# A nanobody at the tryptophan site of RimM

A tryptophan near the end of the chain is the landmark of this site on RimM, a 16S rRNA-processing protein from Gammaproteobacteria. Aspartates flank it, with a phenylalanine, a proline and a polar loop nearby. All structures and binding effects described here are computed, and none is an experimental observation.

Target: MSEDEFYWRELFGMQVVTTNGYDLGVVTDMMETGSNDVLVVKANLKDAFGQKERLIPFLEEQVIKVVDRQAQRIEVDWDPAF

Starting nanobody: EVQLVESGGGLVQPGGSLRLSCAASGRTVSSLTMAWFRQAPGQEREFVAGIFANPDVSLYADSVRGRFTNSRDNSKNTLYLQMNSLRAEDTAVYYCAAVENIGGSEFGNYRAYDYWGQGTLVTVSS

Modelled complex:
């Protein structure tokens, strides 16, 4: 099992919240690209912005602010409307 | 220095299509986060669509999601906006904007973008 596969498996199931506290949903997948990876975040069915899923670039420091493995939570700088 | 030049605006009927182009120079489009904003008279610039430099994740305003598509052509150093199913409320001057780095919460904030084109007018009228 590759190091990247271990890292991705660690993220699955984590809650994703914005820095302002909005619950974007839960990580269900990672998309590998030719550059940085993308988190696939499944939104709650009652998402206030009508999203079913969000694609959040895994850009450390720029978008991904905290990966809290103990709390199983990822904090992102993100506008929930997207 | 980064320069952006929009083209492709014009008069189109409701339900029609247009493709806008934003030709960049001074920097490769793949190194920039880029976005389209639009402005109707008396209003602030409104986010329409954008794309991160790396990876290519496109984001859309609710009003255009499903109708407009961003894309980049690195060989021509150009950002495109394909606009389908146009409506009268899409009438505006469309601006291309760019920035090296931007937070996700600022993606739709026109004040966060450093480089701007001159704009291209889109009129949707029957």
């Amino acid at each position: 099992m590759s190091e990247d596969e271990f890292y991705w498996r660690e993220l699955f199931g984590m809650q994703v919240v914005t820095t302002n506290g909005y619950d974007l949903g839960v990580v269900t997948d990672m998309m590998e690209t030719g550059s940085n990876d993308v988190l696939v975040v499944k939104a709650n069915l009652k998402d206030a912005f009508g999203q079913k899923e969000r694609l959040i670039p895994f850009l450390e420091e720029q978008v991904i602010k905290v990966v809290d493995r103990q709390a199983q939570r990822i904090e992102v700088d993100w506008d929930p409307a997207f | 220095e980064v320069q952006l030049v929009e083209s492709g605006g014009g008069l189109v009927q409701p339900g029609g299509s247009l493709r806008l182009s934003c030709a960049a120079s001074g920097r490769t489009v793949s190194s920039l986060t880029m976005a389209w904003f639009r402005q109707a008279p008396g209003q602030e610039r409104e986010f329409v669509a954008g794309i991160f430099a790396n990876p290519d994740v496109s984001l859309y305003a609710d009003s255009v999601r499903g109708r407009f598509t961003n894309s980049r052509d690195n060989s021509k150093n150009t950002l495109y906006l394909q606009m389908n199913s146009l409506r009268a409320e899409d009438t505006a001057v469309y601006y291309c904007a760019a920035v090296e780095n931007i937070g996700g919460s600022e993606f739709g904030n026109y004040r966060a973008y450093d480089y701007w084109g001159q704009g291209t007018l889109v009129t949707v009228s029957s």

Residues are numbered sequentially along each chain, without an antibody numbering scheme. Each trial mutates the reference, the best design up to that point.

## The surface around Trp78 and Phe82

The first trial, L59V in CDR2, is predicted to impair binding. The binder's Leu59 rests against the target's Trp78 and Phe82. Valine reaches both as well, but being shorter and branched nearer the backbone, it probably fits the rings less closely.

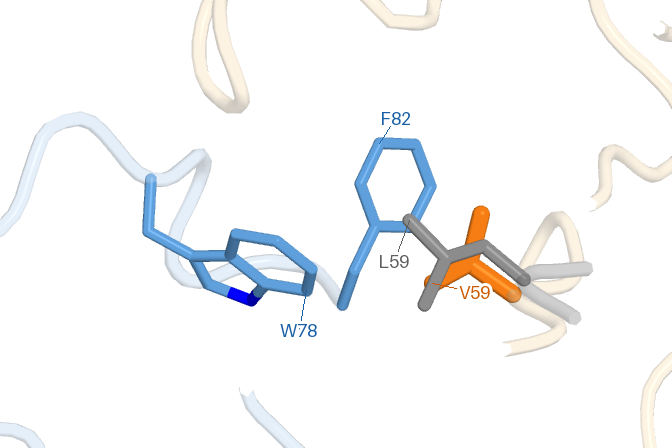
L59V beside Trp78 and Phe82, with the old side chain gray, the new one orange and target residues blue. Only one of the repeated predictions is pictured each time, with dashes for its possible hydrogen bonds; the text goes by what most predictions agree on, which may be fewer bonds.

G108N, in CDR3, is predicted to be neutral. Glycine only grazes the target's Phe82, whereas asparagine lies against it and hydrogen-bonds to Asp79. The cost of stripping water from the amide may cancel these gains.

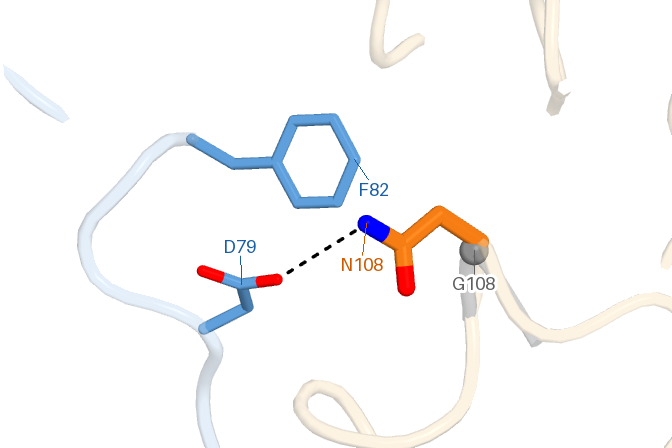
G108N with the target's Asp79 and Phe82.

With F52A, the design ranks far worse. The binder's Phe52, in CDR2, spans a hydrophobic patch formed by the target's Pro57, Leu59 and Trp78. Alanine yields no reliable model of the complex, which suggests that the ring is an anchor a methyl group cannot replace.

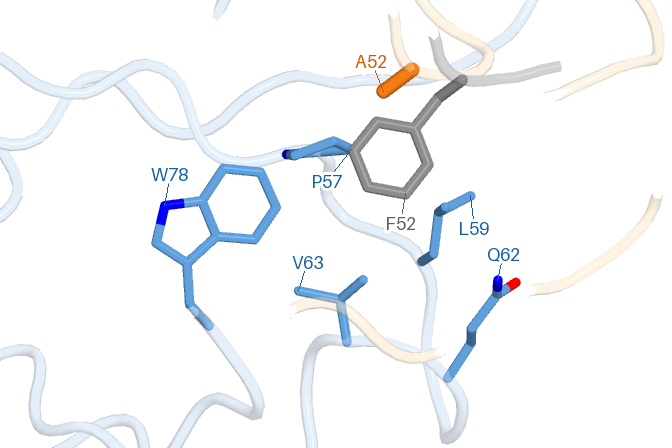
F52A among the target's Pro57, Leu59, Gln62, Val63 and Trp78.

L59G is predicted to be severely damaging. It removes the side chain that covers the target's Trp78 and Phe82, and the binder can no longer be placed with confidence. The trend from leucine through valine to glycine points to a need for nonpolar bulk.

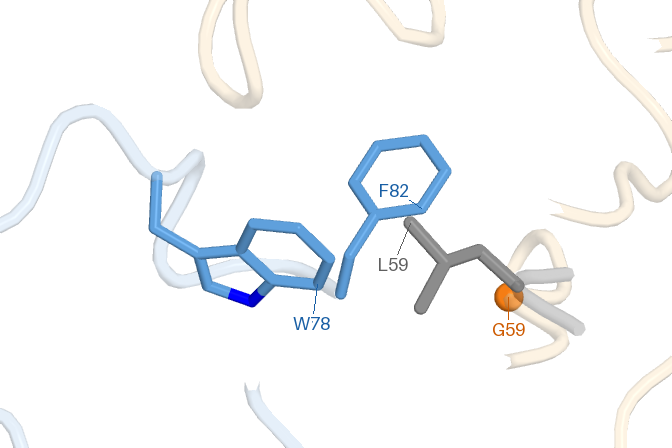
L59G next to the target's Trp78 and Phe82.

S105T, in CDR3, ranks worse. Ser105 hydrogen-bonds to the target's Asp77 through backbone and side chain, and sits against Asp77 and Trp78. Threonine preserves all of this, so the contacts leave the loss unexplained, though its extra methyl may crowd the site. The starting design remains the reference.

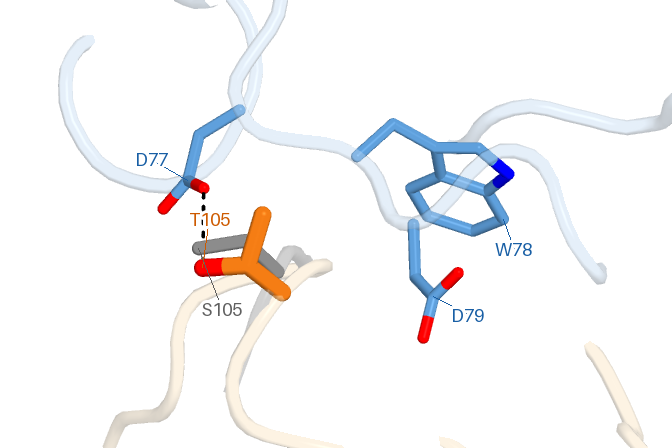
S105T with the target's Asp77, Trp78 and Asp79.

## The Thr33 to Asp37 loop and the nearby Gln62

P55L, in CDR2, is predicted to improve binding and becomes the reference. Proline touches the target's Thr33, Asn36, Val38, Pro57 and Leu59, while leucine keeps only Asn36 and Pro57. Around it, however, the binder's Asn54 backbone gains a hydrogen bond to Ser35, Asp56 gains one to the Gly34 backbone, and Phe52 reaches Gln62.

In exchange, the binder's Val57 leaves the target's Pro57, the binder's Leu59 leaves Phe82, and Gly104 loses a bond to the Asp77 backbone. Removing proline's ring plausibly lets CDR2 settle more favorably against the target loop.

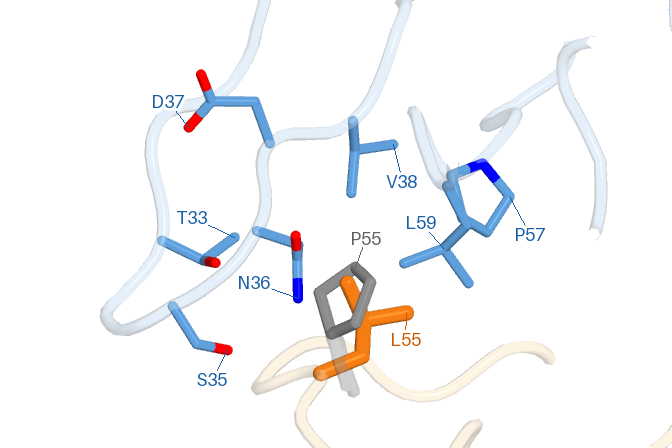
P55L near the target's Thr33, Asn36, Val38, Pro57 and Leu59.

Next door, D56N is predicted to be tolerated, with no clear change in rank. Aspartate lies against the target's Gly34 and bonds to its backbone, and asparagine bonds to Ser35 instead. One polar attachment seems to replace another, so the negative charge appears dispensable.

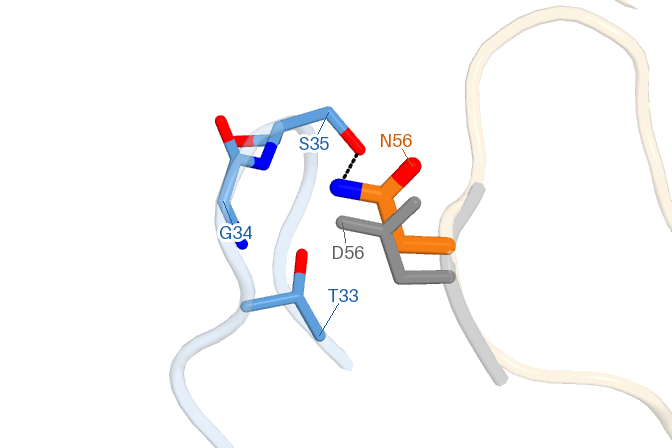
D56N beside the target's Thr33, Gly34 and Ser35.

G103A, in CDR3, is predicted to be beneficial and joins P55L in the reference. Both glycine and alanine merely brush the target's Gln62 and Asp77, and the binder's Gly104 loses a backbone hydrogen bond to Asp77. The contacts do not account for the gain. Alanine may restrict the loop's flexibility, lowering the cost of ordering it.

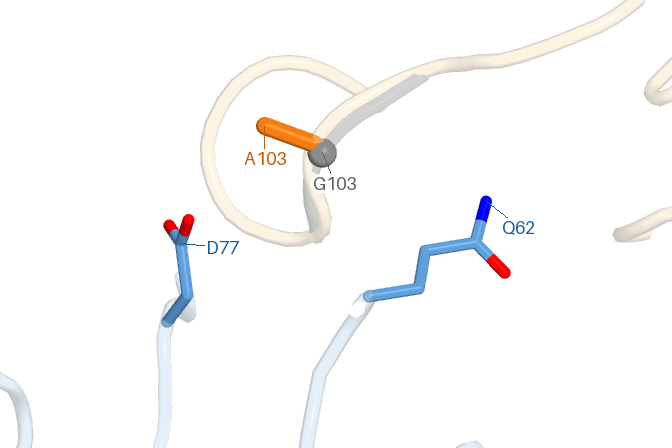
G103A with the target's Gln62 and Asp77.

L55H ranks far worse. Histidine meets the target's Asn36 and Pro57 just as leucine does, but the binder's Asp56 loses a backbone hydrogen bond to Ser35. A flat, polar imidazole is probably a poor substitute for an aliphatic chain against the proline ring.

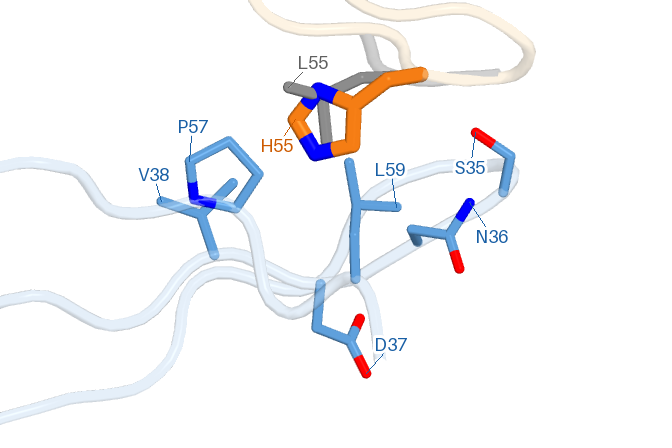
L55H near the target's Ser35, Asn36 and Pro57.

The reversion L55P, now made alongside Ala103, is predicted to be strongly deleterious. Proline recovers the target's Thr33, Val38 and Leu59, and packing also grows at the binder's Val57, Leu59 and Asn101. Yet the backbone bonds from Asn54 and Asp56 to Ser35 disappear, as does the contact between Phe52 and Gln62. The seating of CDR2 apparently matters more than how widely residue 55 reaches, and leucine stays.

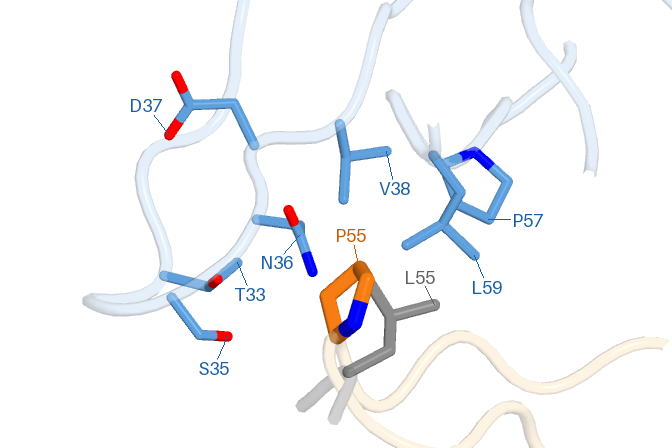
L55P near the target's Thr33, Ser35, Asn36, Val38 and Pro57.

## CDR3 along Asp77 and Gln62

S105V is predicted to impair binding severely. Serine's hydrogen bonds to the target's Asp77 give way to a complex that cannot be modelled with confidence. Valine has nearly the shape of threonine, which keeps those bonds in the earlier trial, so the missing hydroxyl is the likely cause of the larger loss.

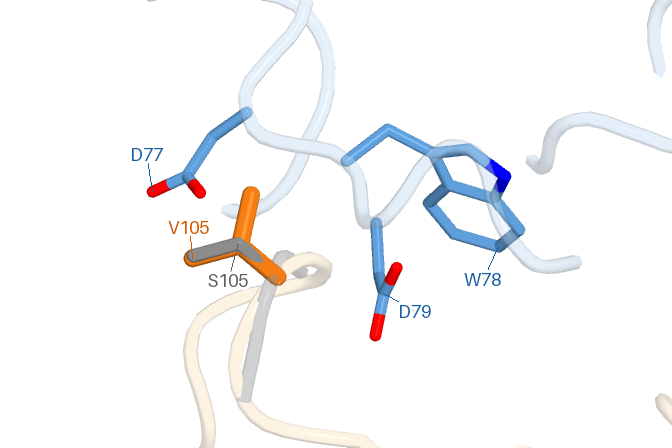
S105V laid onto the reference pose, with the target's Asp77, Trp78 and Asp79.

G104S also ranks far worse. In the reference, Gly104 forms a backbone-to-backbone hydrogen bond with the target's Gln62, and with serine no dependable pose emerges. So close an approach may leave no room for a side chain, or may require backbone angles that suit only glycine.

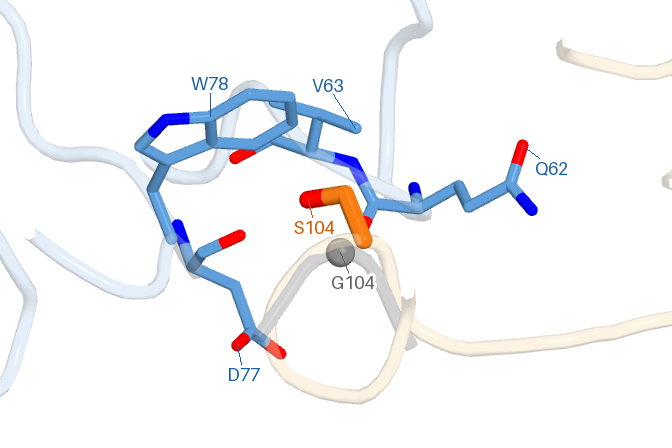
G104S laid onto the reference pose, with the target's Gln62, Val63, Asp77 and Trp78.

For S105K, the predicted effect is highly damaging. Lysine might seem a natural partner for the target's Asp77 and Asp79, but the binding arrangement becomes uncertain. Its long chain probably cannot fit where serine's short hydroxyl meets Asp77, whatever the attraction of the charges.

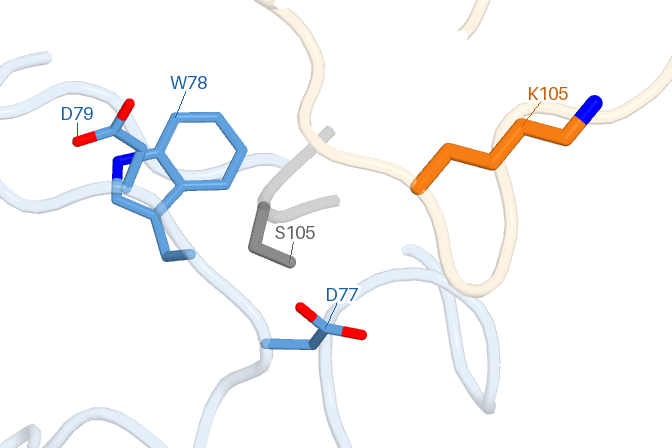
S105K laid onto the reference pose, with the target's Asp77, Trp78 and Asp79.

I102K is predicted to be strongly deleterious, leaving no trustworthy pose. Ile102 bonds to the target's Gln62 through its backbone, which lysine could do in principle, so the contacts offer little explanation. The branched, nonpolar side chain may help shape CDR3.

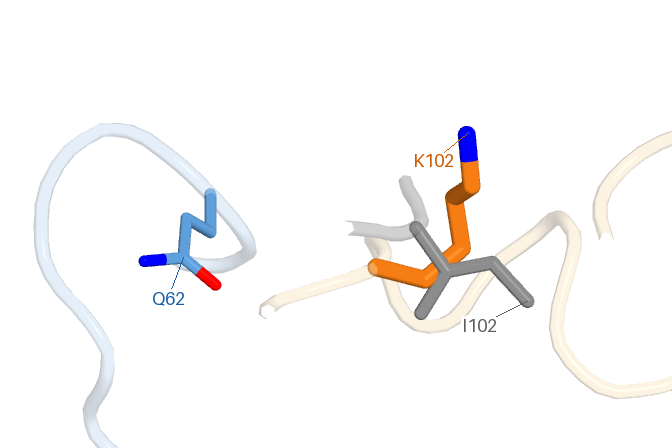
I102K beside the target's Gln62.

## Contacts at Ser35, Gln62 and Phe82

N54H, in CDR2, ranks about the same as the reference. Both asparagine and histidine hydrogen-bond to the target's Ser35 and Asn36 through the binder's backbone, which probably explains why the exchange matters so little.

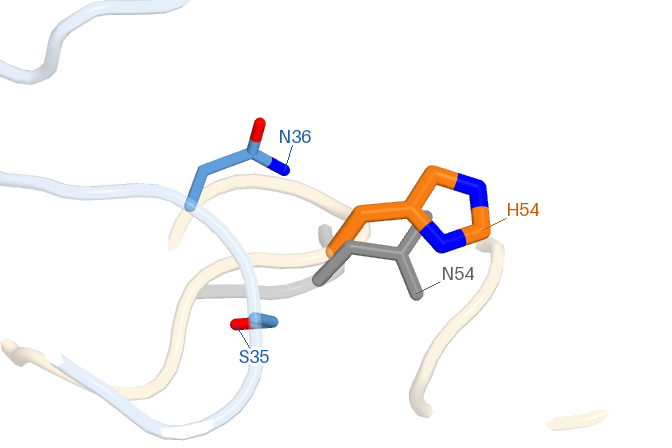
N54H with the target's Ser35 and Asn36.

I102W is predicted to impair binding greatly. As with lysine, the reference's backbone bond to the target's Gln62 gives way to an unreliable model. Hydrophobicity alone therefore seems insufficient here, and isoleucine's compact shape may be what counts.

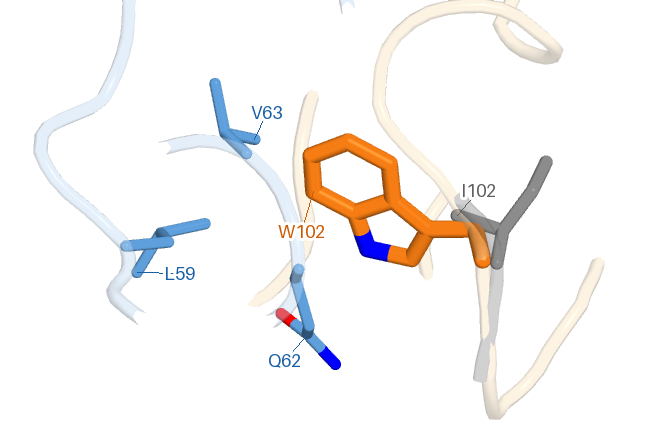
I102W near the target's Leu59, Gln62 and Val63.

G108I is predicted to be advantageous and becomes the reference. Where glycine scarcely reaches the target's Phe82, isoleucine nestles against both Phe82 and Asp79. The binder's Leu59 also regains Phe82 and meets the target's Pro57, while the binder's Val57 loses Val38. Since asparagine reaches the same residues with no predicted benefit, covering the phenyl ring with nonpolar surface is the likely advantage.

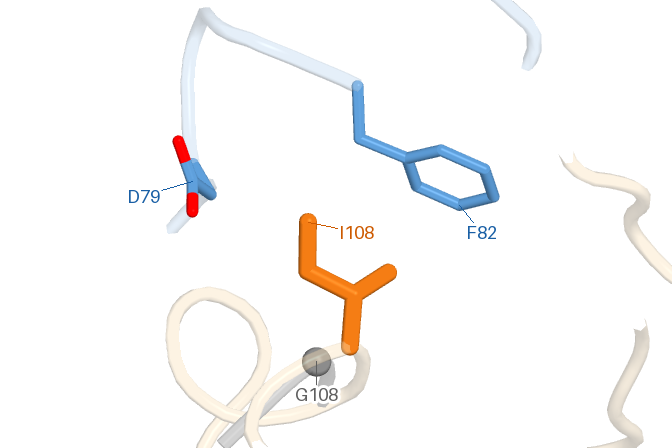
G108I with the target's Asp79 and Phe82.

## The interface as a whole

The best design is P55L+G103A+G108I. It ranks far better than the starting nanobody, and its interface is predicted with confidence.

Final nanobody: EVQLVESGGGLVQPGGSLRLSCAASGRTVSSLTMAWFRQAPGQEREFVAGIFANLDVSLYADSVRGRFTNSRDNSKNTLYLQMNSLRAEDTAVYYCAAVENIAGSEFINYRAYDYWGQGTLVTVSS

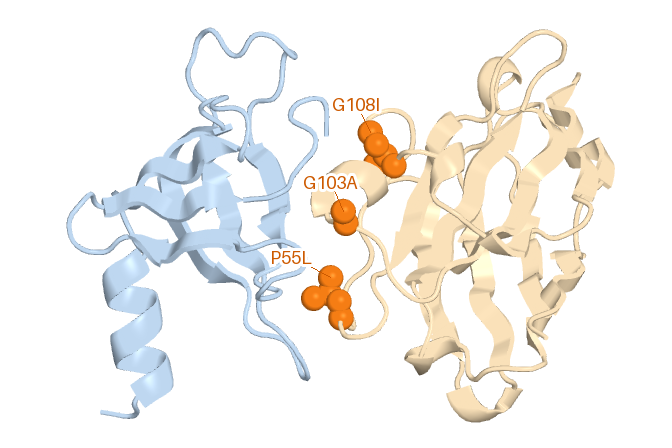
The final complex, with the target pale blue, the binder pale orange and the side chains that differ from the start as orange spheres.

The predictions favor a substantial hydrophobic cover for the target's Pro57, Trp78 and Phe82. That means an aromatic ring at binder position 52, leucine at 59 and a nonpolar side chain such as isoleucine at 108. Shortening 52 or 59 is best avoided.

Against the loop carrying the target's Ser35 and Asn36, they favor leucine over proline or histidine at binder position 55. Positions 54 and 56 supply hydrogen bonds and are more forgiving, accepting histidine and asparagine respectively.

Along the target's Gln62 and Asp77, the predicted preferences are narrow: isoleucine at binder position 102, alanine over glycine at 103, glycine at 104 and serine's small hydroxyl at 105. The changes to avoid are lysine or tryptophan at 102, serine at 104, and added bulk or loss of the hydroxyl at 105.